The starting design is an antibody Fv set against UPF0235 protein G4V39_08120 from Thermodesulfobacteriaceae.

Target: MDPIVSHPQGVILKIHVQPRAKKTEIVGRHGQAVKIRLAAPPVDGRANEALVAYLAKILSRPRTDFSIISGAKGREKKILIRGATIEEVTKAFGV

Starting design: VH: EVQLVESGGGLIQPGGSLRLSCAASGLTVSEFAMHWVRQAPGKGLEWVSVLYHDGTTGYADSVKGRFTISRNNSKNTLYLQMNSLRAEDTAIYYCARVIARALSSWGQGTLVTVSS VL: DIQMTQSPSSVSASVGDRVTITCRASQGGGQLVAWYQQKPGKAPQLLIYATDKLHSGVPPRFSGSGSGTDFTLTITSLQPEDFASYYCQQFYVKSGVTFGGGTKVEIK

The predicted pose of the binder on its target:
């Protein structure tokens, strides 16, 4: 199954977070999710803000396009990217 | 550790065909966008082709209709089928993986020489 | 399609010098660039992605900046191992990948 799926408002991105890294980066896949190392613990709002900032930078989109729709306190997250297409997100992330 | 190893280069006459291979380890080629990039002797880098995880492809105008990118998932190998080769296709051909809009991992390259 | 004009085509510099390489995109609007180093006889290696983010393992003397159409790679203290060619690259969803023409950095 794909980590990037259609949504009526855009695209849902499935993420598996590897916390406490030296820097935030996409590293590959973890099952049906994109594996991302985060430079912050997964249990506070700083991690979620860092994650959204990183994704927004890569997609050249405002952070307000991004909503964490599940897993805000966990390692397994789903993020809605409003107005995005599967083609755009897939080509930008390479996963 | 990610490794990409290209093979299949060699000397071929104009109009000929050649298939390049890129064997991957440390990554699964079907999970990533995979690219071919070439470099003519003494020249810069030129993008050639992409294969996305969903099977969608793209080609530079200079190779469109002559080159075909593909993969074999059971062998974890990317291919470039090159038909109707021209002298201007002479180059080192690299395979590479994209992460975050950048070619994050590259193979060592394989030389293709097209001359009579 | 977007063209990347890279300058200079070559530069001669001494160890310890600051080297600046520029790339200009033919169109603006949310573009991000990557920078690559290629040593003689070797494949390119990623230095900078997303305009200003350092790839893992890259020394901090390398940095990237820019916006709109103008992008810069800076080496703040040139080392002997930095003798190489450097390429900028832009990824555009509709036009694929475009490279600049390259900059050869020669150590005096």
């Amino acid at each position: 199954m794909d980590p990037i799926v259609s949504h009526p408002q855009g695209v849902i991105l499935k993420i598996h977070v590897q916390p406490r890294a030296k820097k935030t980066e996409i590293v590959g896949r973890h099952g049906q999710a994109v594996k991302i190392r985060l430079a912050a613990p997964p249990v506070d709002g700083r991690a979620n803000e860092a994650l959204v900032a990183y994704l927004a930078k890569i997609l050249s989109r405002p952070r307000t396009d991004f909503s964490i729709i599940s897993g805000a306190k966990g390692r397994e997250k789903k993020i809605l990217i409003r107005g995005a297409t599967i083609e755009e997100v897939t080509k930008a992330f390479g996963v | 550790e990610v490794q990409l190893v290209e093979s299949g280069g060699g000397l071929i006459q104009p109009g000929g065909s050649l298939r390049l291979s890129c064997a991957a380890s440390g990554l699964t080629v079907s999970e990533f966008a995979m690219h071919w990039v070439r470099q003519a002797p003494g020249k810069g880098l030129e993008w050639v082709s992409v294969l996305y995880h969903d099977g969608t492809t793209g080609y530079a105008d200079s190779v469109k209709g002559r080159f075909t990118i593909s993969r074999n998932n059971s062998k974890n190998t990317l291919y470039l089928q090159m038909n109707s080769l021209r002298a201007e296709d002479t180059a080192i051909y690299y395979c590479a993986r994209v992460i975050a809009r950048a070619l994050s991992s590259w193979g060592q390259g394989t030389l293709v020489t097209v001359s009579s | 399609d977007i063209q990347m004009t890279q300058s200079p085509s070559s530069v001669s510099a001494s160890v310890g010098d600051r080297v600046t390489i520029t790339c200009r995109a033919s169109q603006g609007g949310g573009q991000l660039v990557a920078w690559y180093q290629q040593k003689p006889g070797k494949a390119p290696q990623l230095l900078i992605y997303a305009t200003d983010k350092l790839h893992s393992g890259v020394p901090p003397r390398f940095s990237g900046s820019g916006s709109g159409t103008d992008f810069t790679l800076t080496i703040t203290s040139l080392q002997p191992e930095d003798f190489a060619s450097y390429y900028c690259q832009q990824f555009y969803v509709k036009s694929g990948v475009t490279f600049g023409g390259g900059t050869k950095v020669e150590i005096k």

Antibody residues are marked HC (heavy chain) or LC (light chain) and numbered sequentially along each chain; unmarked residues are the target's. The heavy chain covers the target's C-terminal stretch, K91 to V95, and reaches the strand carrying I26 and R29. The light chain lies mainly against the helix bearing Y54, K57 and I58. All structures and binding effects here are predictions, not measurements, and may be mistaken. Each design makes replacements in the template, the best design so far.

What happens with HC V98L, LC Y49R and LC D52S?

Result: Computed binding goes down sharply, and the model cannot place the antibody reliably. In the template, HC V98 in CDR-H3 grazes K91, F93 and G94, framework residue LC Y49 brushes T24, E25, Y54 and I58, and LC D52 in CDR-L2 forms a salt bridge with K57. Serine gives up that charge pair, while leucine and arginine may fit poorly. Any could be responsible.

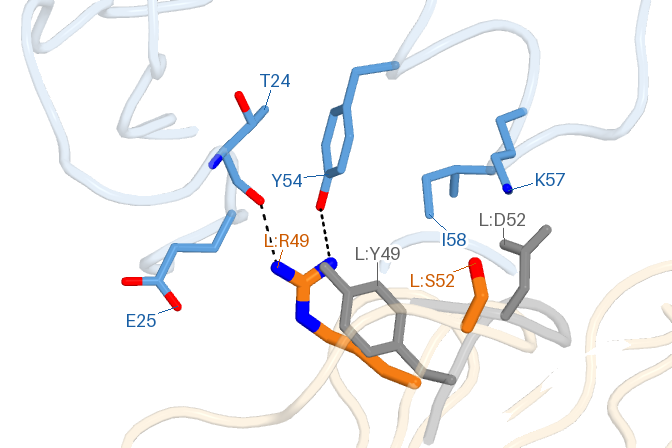
LC Y49R and LC D52S near T24, E25, Y54, K57 and I58, with old side chains gray, new ones orange and target residues blue. These views use one predicted model apiece and draw its polar contacts as dashes; the discussion ignores those that don't recur across predictions.

How do HC Y52S and LC S56Y fare together?

Result: Computed binding goes far down, leaving no dependable pose. Serine cannot reproduce the broad ring that HC Y52 lays against K91 from CDR-H2. Tyrosine may be too long to keep the hydrogen bond from LC S56, in CDR-L2, to E25.

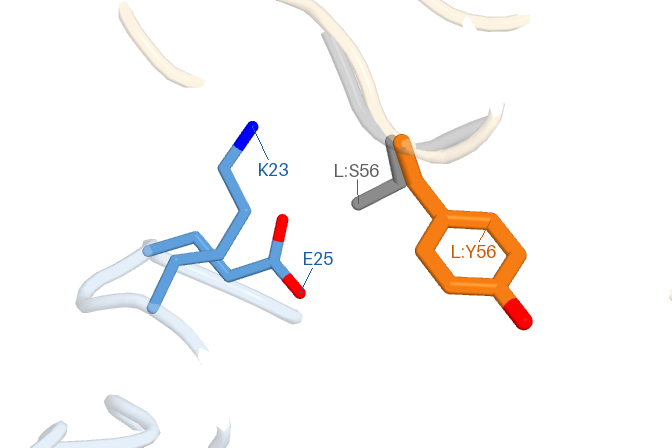
LC S56Y near K23 and E25, overlaid on the template's pose.

What does LC D52W do alone?

Result: Computed binding goes down steeply, and the pose becomes uncertain. A large neutral ring replaces the carboxylate paired with K57. Both designs lacking this aspartate do badly, suggesting that the salt bridge matters, though bulk may also count here.

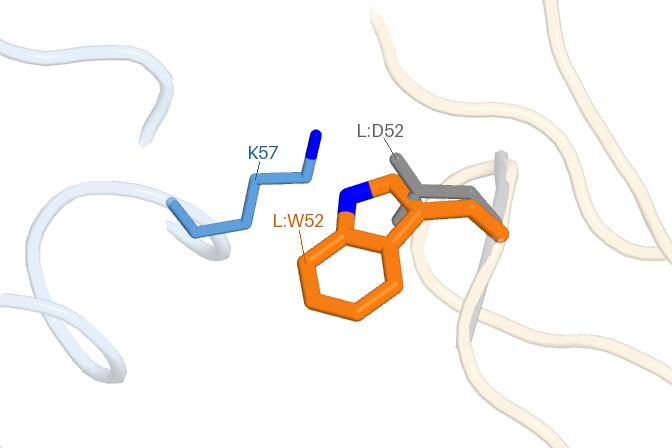
LC D52W beside K57, overlaid on the template's pose.

What follows from HC I99S with LC G30Y?

Result: Computed binding goes down heavily, with no trustworthy placement. HC I99 in CDR-H3 rests against I26, a hydrophobic pairing that serine would weaken. LC G30 in CDR-L1 hydrogen-bonds to S60 through its backbone, which a tyrosine might displace. The two effects cannot be separated.

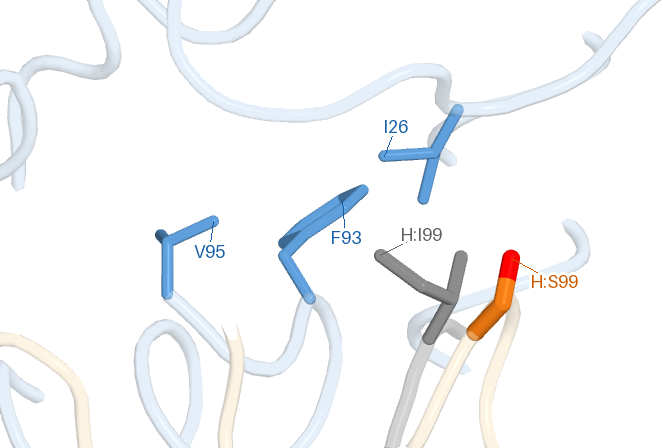
HC I99S near I26, F93 and V95.

How does the template respond to LC Y49L and LC A50Y?

Result: Again computed binding goes far down, and no convincing complex emerges. LC Y49 loses its ring and hydroxyl near Y54, while LC A50, which meets K57 from CDR-L2, grows much larger. Crowding against the helix is one possible cause.

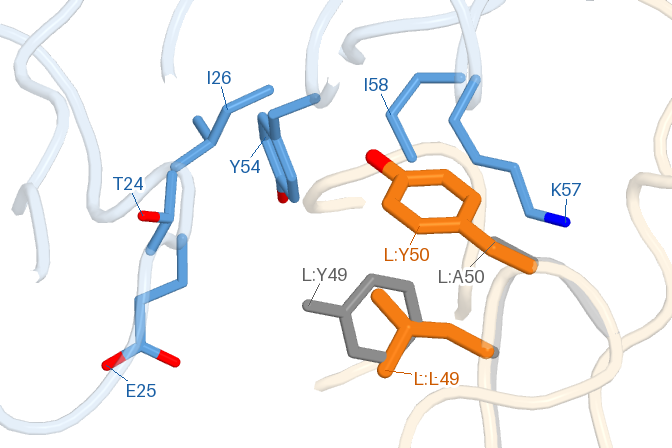
LC A50Y and LC Y49L near T24, E25, I26, Y54, K57 and I58, overlaid on the template's pose.

What comes of HC F32Y with HC V98G?

Result: Computed binding goes up greatly, and this design becomes the template. HC Y32 in CDR-H1 lies against G28 and V95 as phenylalanine did, with an added hydroxyl. HC G98 still skims F93 and G94 but no longer K91. These contacts hardly explain the gain. Glycine may let CDR-H3 settle more comfortably, which would fit the earlier loss with leucine, but neither replacement is tested alone.

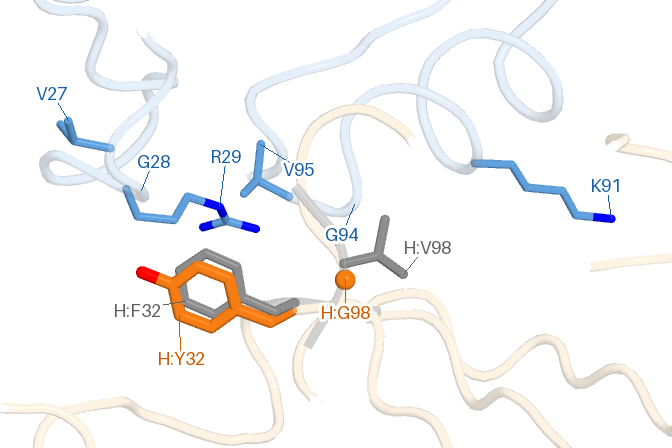
HC F32Y and HC V98G near V27, G28, R29, K91, G94 and V95.

What is the effect of HC D54R?

Result: Computed binding goes up, and the replacement is carried forward. The aspartate in CDR-H2 only grazes T90. Arginine forms a salt bridge with D2, hydrogen-bonds to the backbone of I4 and lies along I86 and T90. Its length and positive charge appear to suit this acidic spot beside a partly hydrophobic surface.

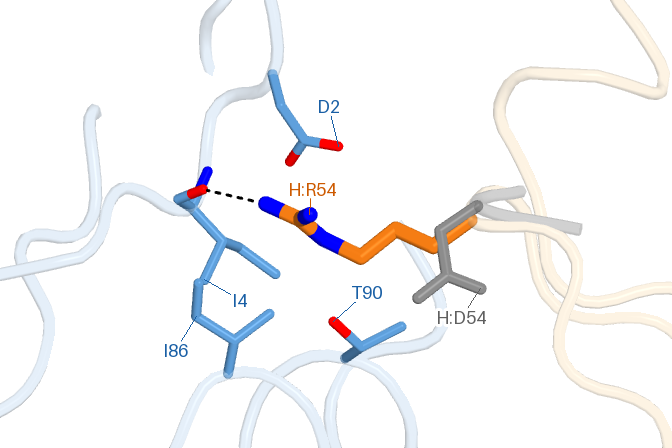
HC D54R near D2, I4, I86 and T90.

What about HC A33P with HC R101N?

Result: Computed binding goes down drastically, and the model finds no reliable pose. HC A33 in CDR-H1 shares a backbone hydrogen bond with G94, and proline has no amide hydrogen to donate. HC R101 in CDR-H3 touches and hydrogen-bonds to I58 and A92, and also bonds to S60; asparagine is probably too short to span them. Either loss might suffice.

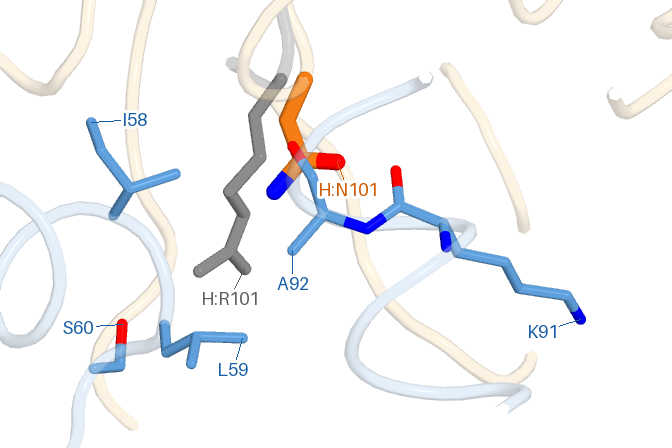
HC R101N near I58, L59, S60, K91 and A92, overlaid on the template's pose.

How do LC G30S, LC K53L and LC V93Y perform together?

Result: Computed binding goes up, so all three enter the template. LC S30 keeps the backbone bond to S60. LC L53 in CDR-L2 meets Y54 and K57 as lysine did, but without putting a positive charge beside K57, a plausible advantage. LC Y93 in CDR-L3 extends valine's contact with K91 to E87 and E88. Elsewhere, HC T56 gains K91 and LC F91 gains A92, while a few contacts disappear, including the bond from HC R101 to S60. This design alone cannot assign the credit.

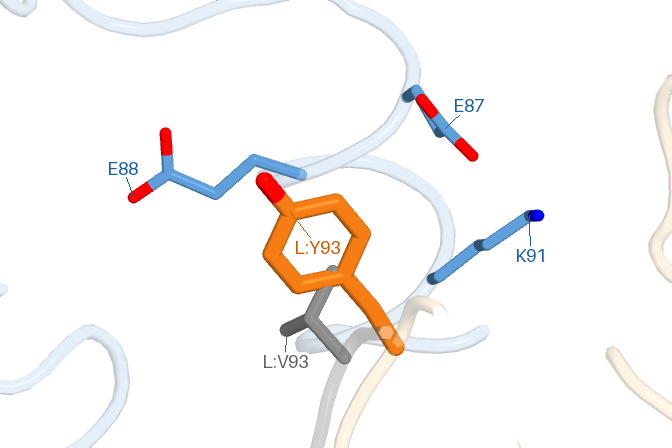
LC V93Y near E87, E88 and K91.

Where do HC A100G, LC S30A and LC Y93W lead?

Result: Computed binding goes down. Glycine at HC 100 in CDR-H3 loses alanine's contact with I58 and its backbone bond to A92, keeping only the bond to F93. LC A30 still bonds to S60 and now rests against it, and LC W93 covers the same residues as tyrosine. LC Y49 also loses its bond to Y54 and contact with I58. The missing methyl at HC 100 is a likely cause, though unproven.

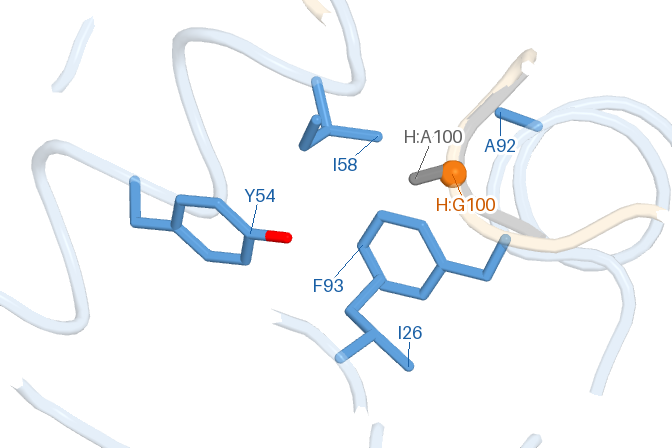
HC A100G near I26, Y54, I58, A92 and F93.

What does HC E31D change?

Result: Computed binding stays about level, and the template stands. The shorter acid in CDR-H1 keeps the contact with R29 and adds a salt bridge. Water may compete with this charge pair, leaving little net gain.

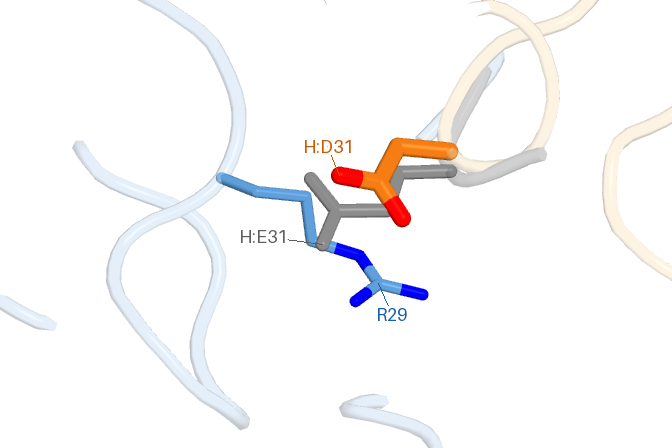
HC E31D beside R29.

What happens when LC Y93V restores the original valine?

Result: Computed binding holds roughly steady, so the template is unchanged. Valine touches K91 but not E87 or E88, and the contacts gained by HC T56 and LC F91 vanish. These seem dispensable, which points to LC G30S, LC K53L or both as the source of the earlier gain.

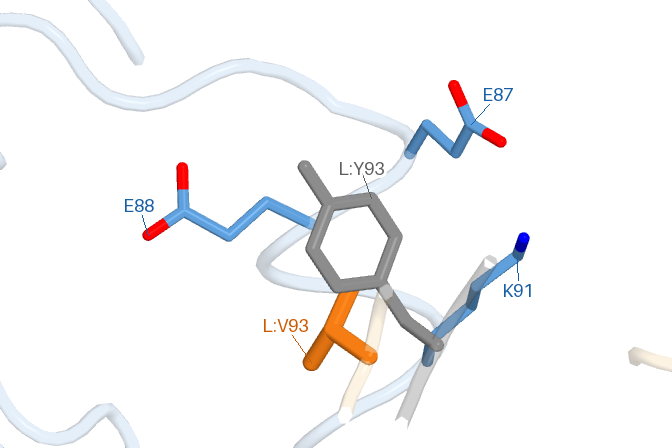
LC Y93V near E87, E88 and K91.

And with LC Y93T?

Result: There is little change in computed binding, and tyrosine stays. Threonine gives up the same contacts as valine, while touching K91 and bonding to it through the backbone. The position seems tolerant of both size and polarity.

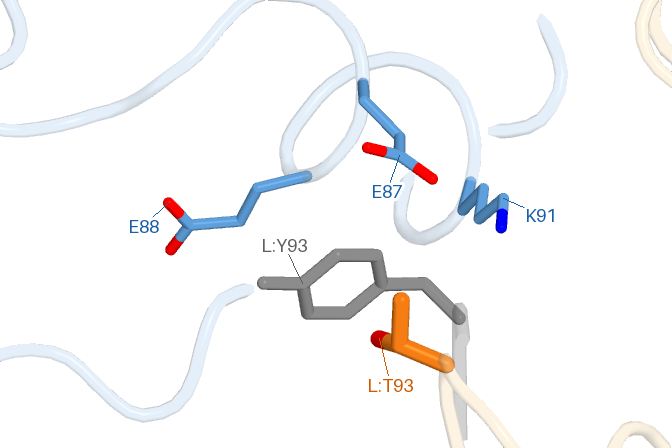
LC Y93T near E87, E88 and K91.

How does LC L32P fare?

Result: Computed binding remains about the same, and the template keeps leucine. That CDR-L1 side chain rests on I58, whereas proline only brushes S60. Its contribution appears small, perhaps because HC A100 and HC R101 also cover I58.

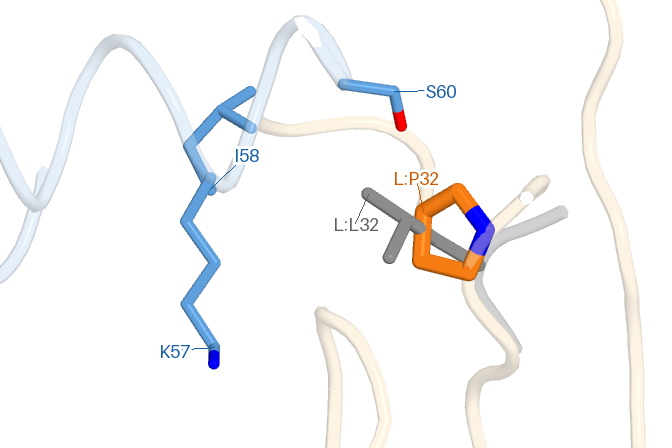
LC L32P near K57, I58 and S60.

What does LC A50D do?

Result: Computed binding goes down sharply. Alanine lightly touches K57 and I58; aspartate brushes these and Y54 without forming a salt bridge. HC A100 shifts toward I26, losing I58 and its backbone bond to A92. An unpaired charge beside LC D52 may unsettle the interface. Together with the earlier tyrosine, this suggests that LC 50 has little room for more than alanine.

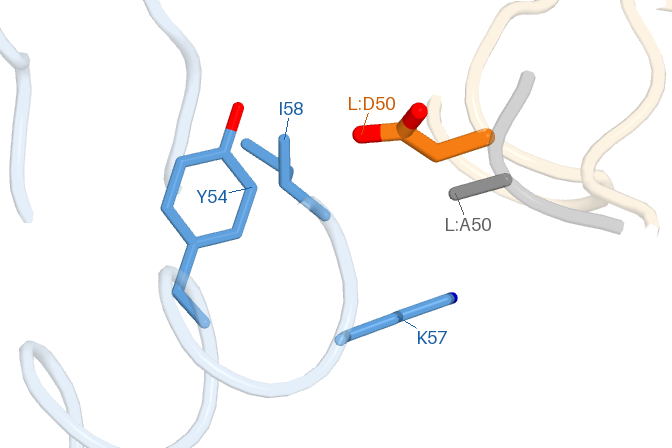
LC A50D near Y54, K57 and I58.

The best design carries HC F32Y, HC D54R, HC V98G, LC G30S, LC K53L and LC V93Y. Its computed binding is far above the starting design's, and its interface is confidently modelled.

Final design: VH: EVQLVESGGGLIQPGGSLRLSCAASGLTVSEYAMHWVRQAPGKGLEWVSVLYHRGTTGYADSVKGRFTISRNNSKNTLYLQMNSLRAEDTAIYYCARGIARALSSWGQGTLVTVSS VL: DIQMTQSPSSVSASVGDRVTITCRASQGGSQLVAWYQQKPGKAPQLLIYATDLLHSGVPPRFSGSGSGTDFTLTITSLQPEDFASYYCQQFYYKSGVTFGGGTKVEIK

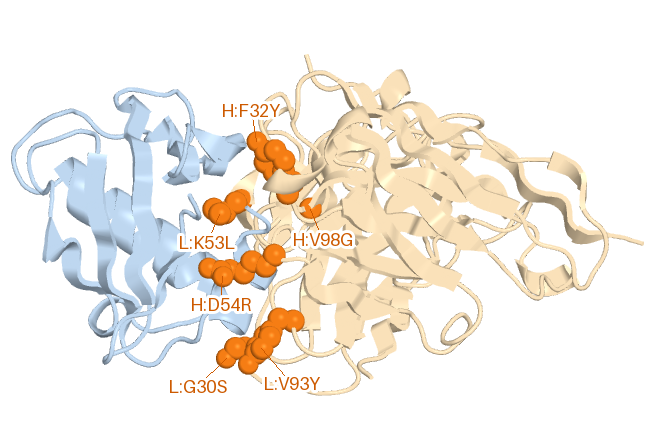
The whole final complex, with the target pale blue, the antibody pale orange and side chains that differ from the start as orange spheres.

For this target, the predictions favor a long, positive side chain at HC 54 to reach D2, an acid at LC 52 facing K57, and a small, uncharged residue at LC 50. Evidence from combined replacements also favors tyrosine at HC 32 with glycine at HC 98, and serine at LC 30 with leucine at LC 53. It supports keeping the backbone bonds from HC A33, HC A100 and HC R101 to A92 through G94, along with HC I99 against I26 and the rings of HC Y52 and LC Y49 against K91 and Y54. HC 31, LC 32 and LC 93 tolerate the alternatives tried, and extra contacts at HC 31 or LC 93 bring no clear predicted benefit. The changes to avoid are bulk or charge at LC 50, loss of the acid at LC 52 and, less certainly, proline at HC 33 or shorter side chains at HC 99 to 101.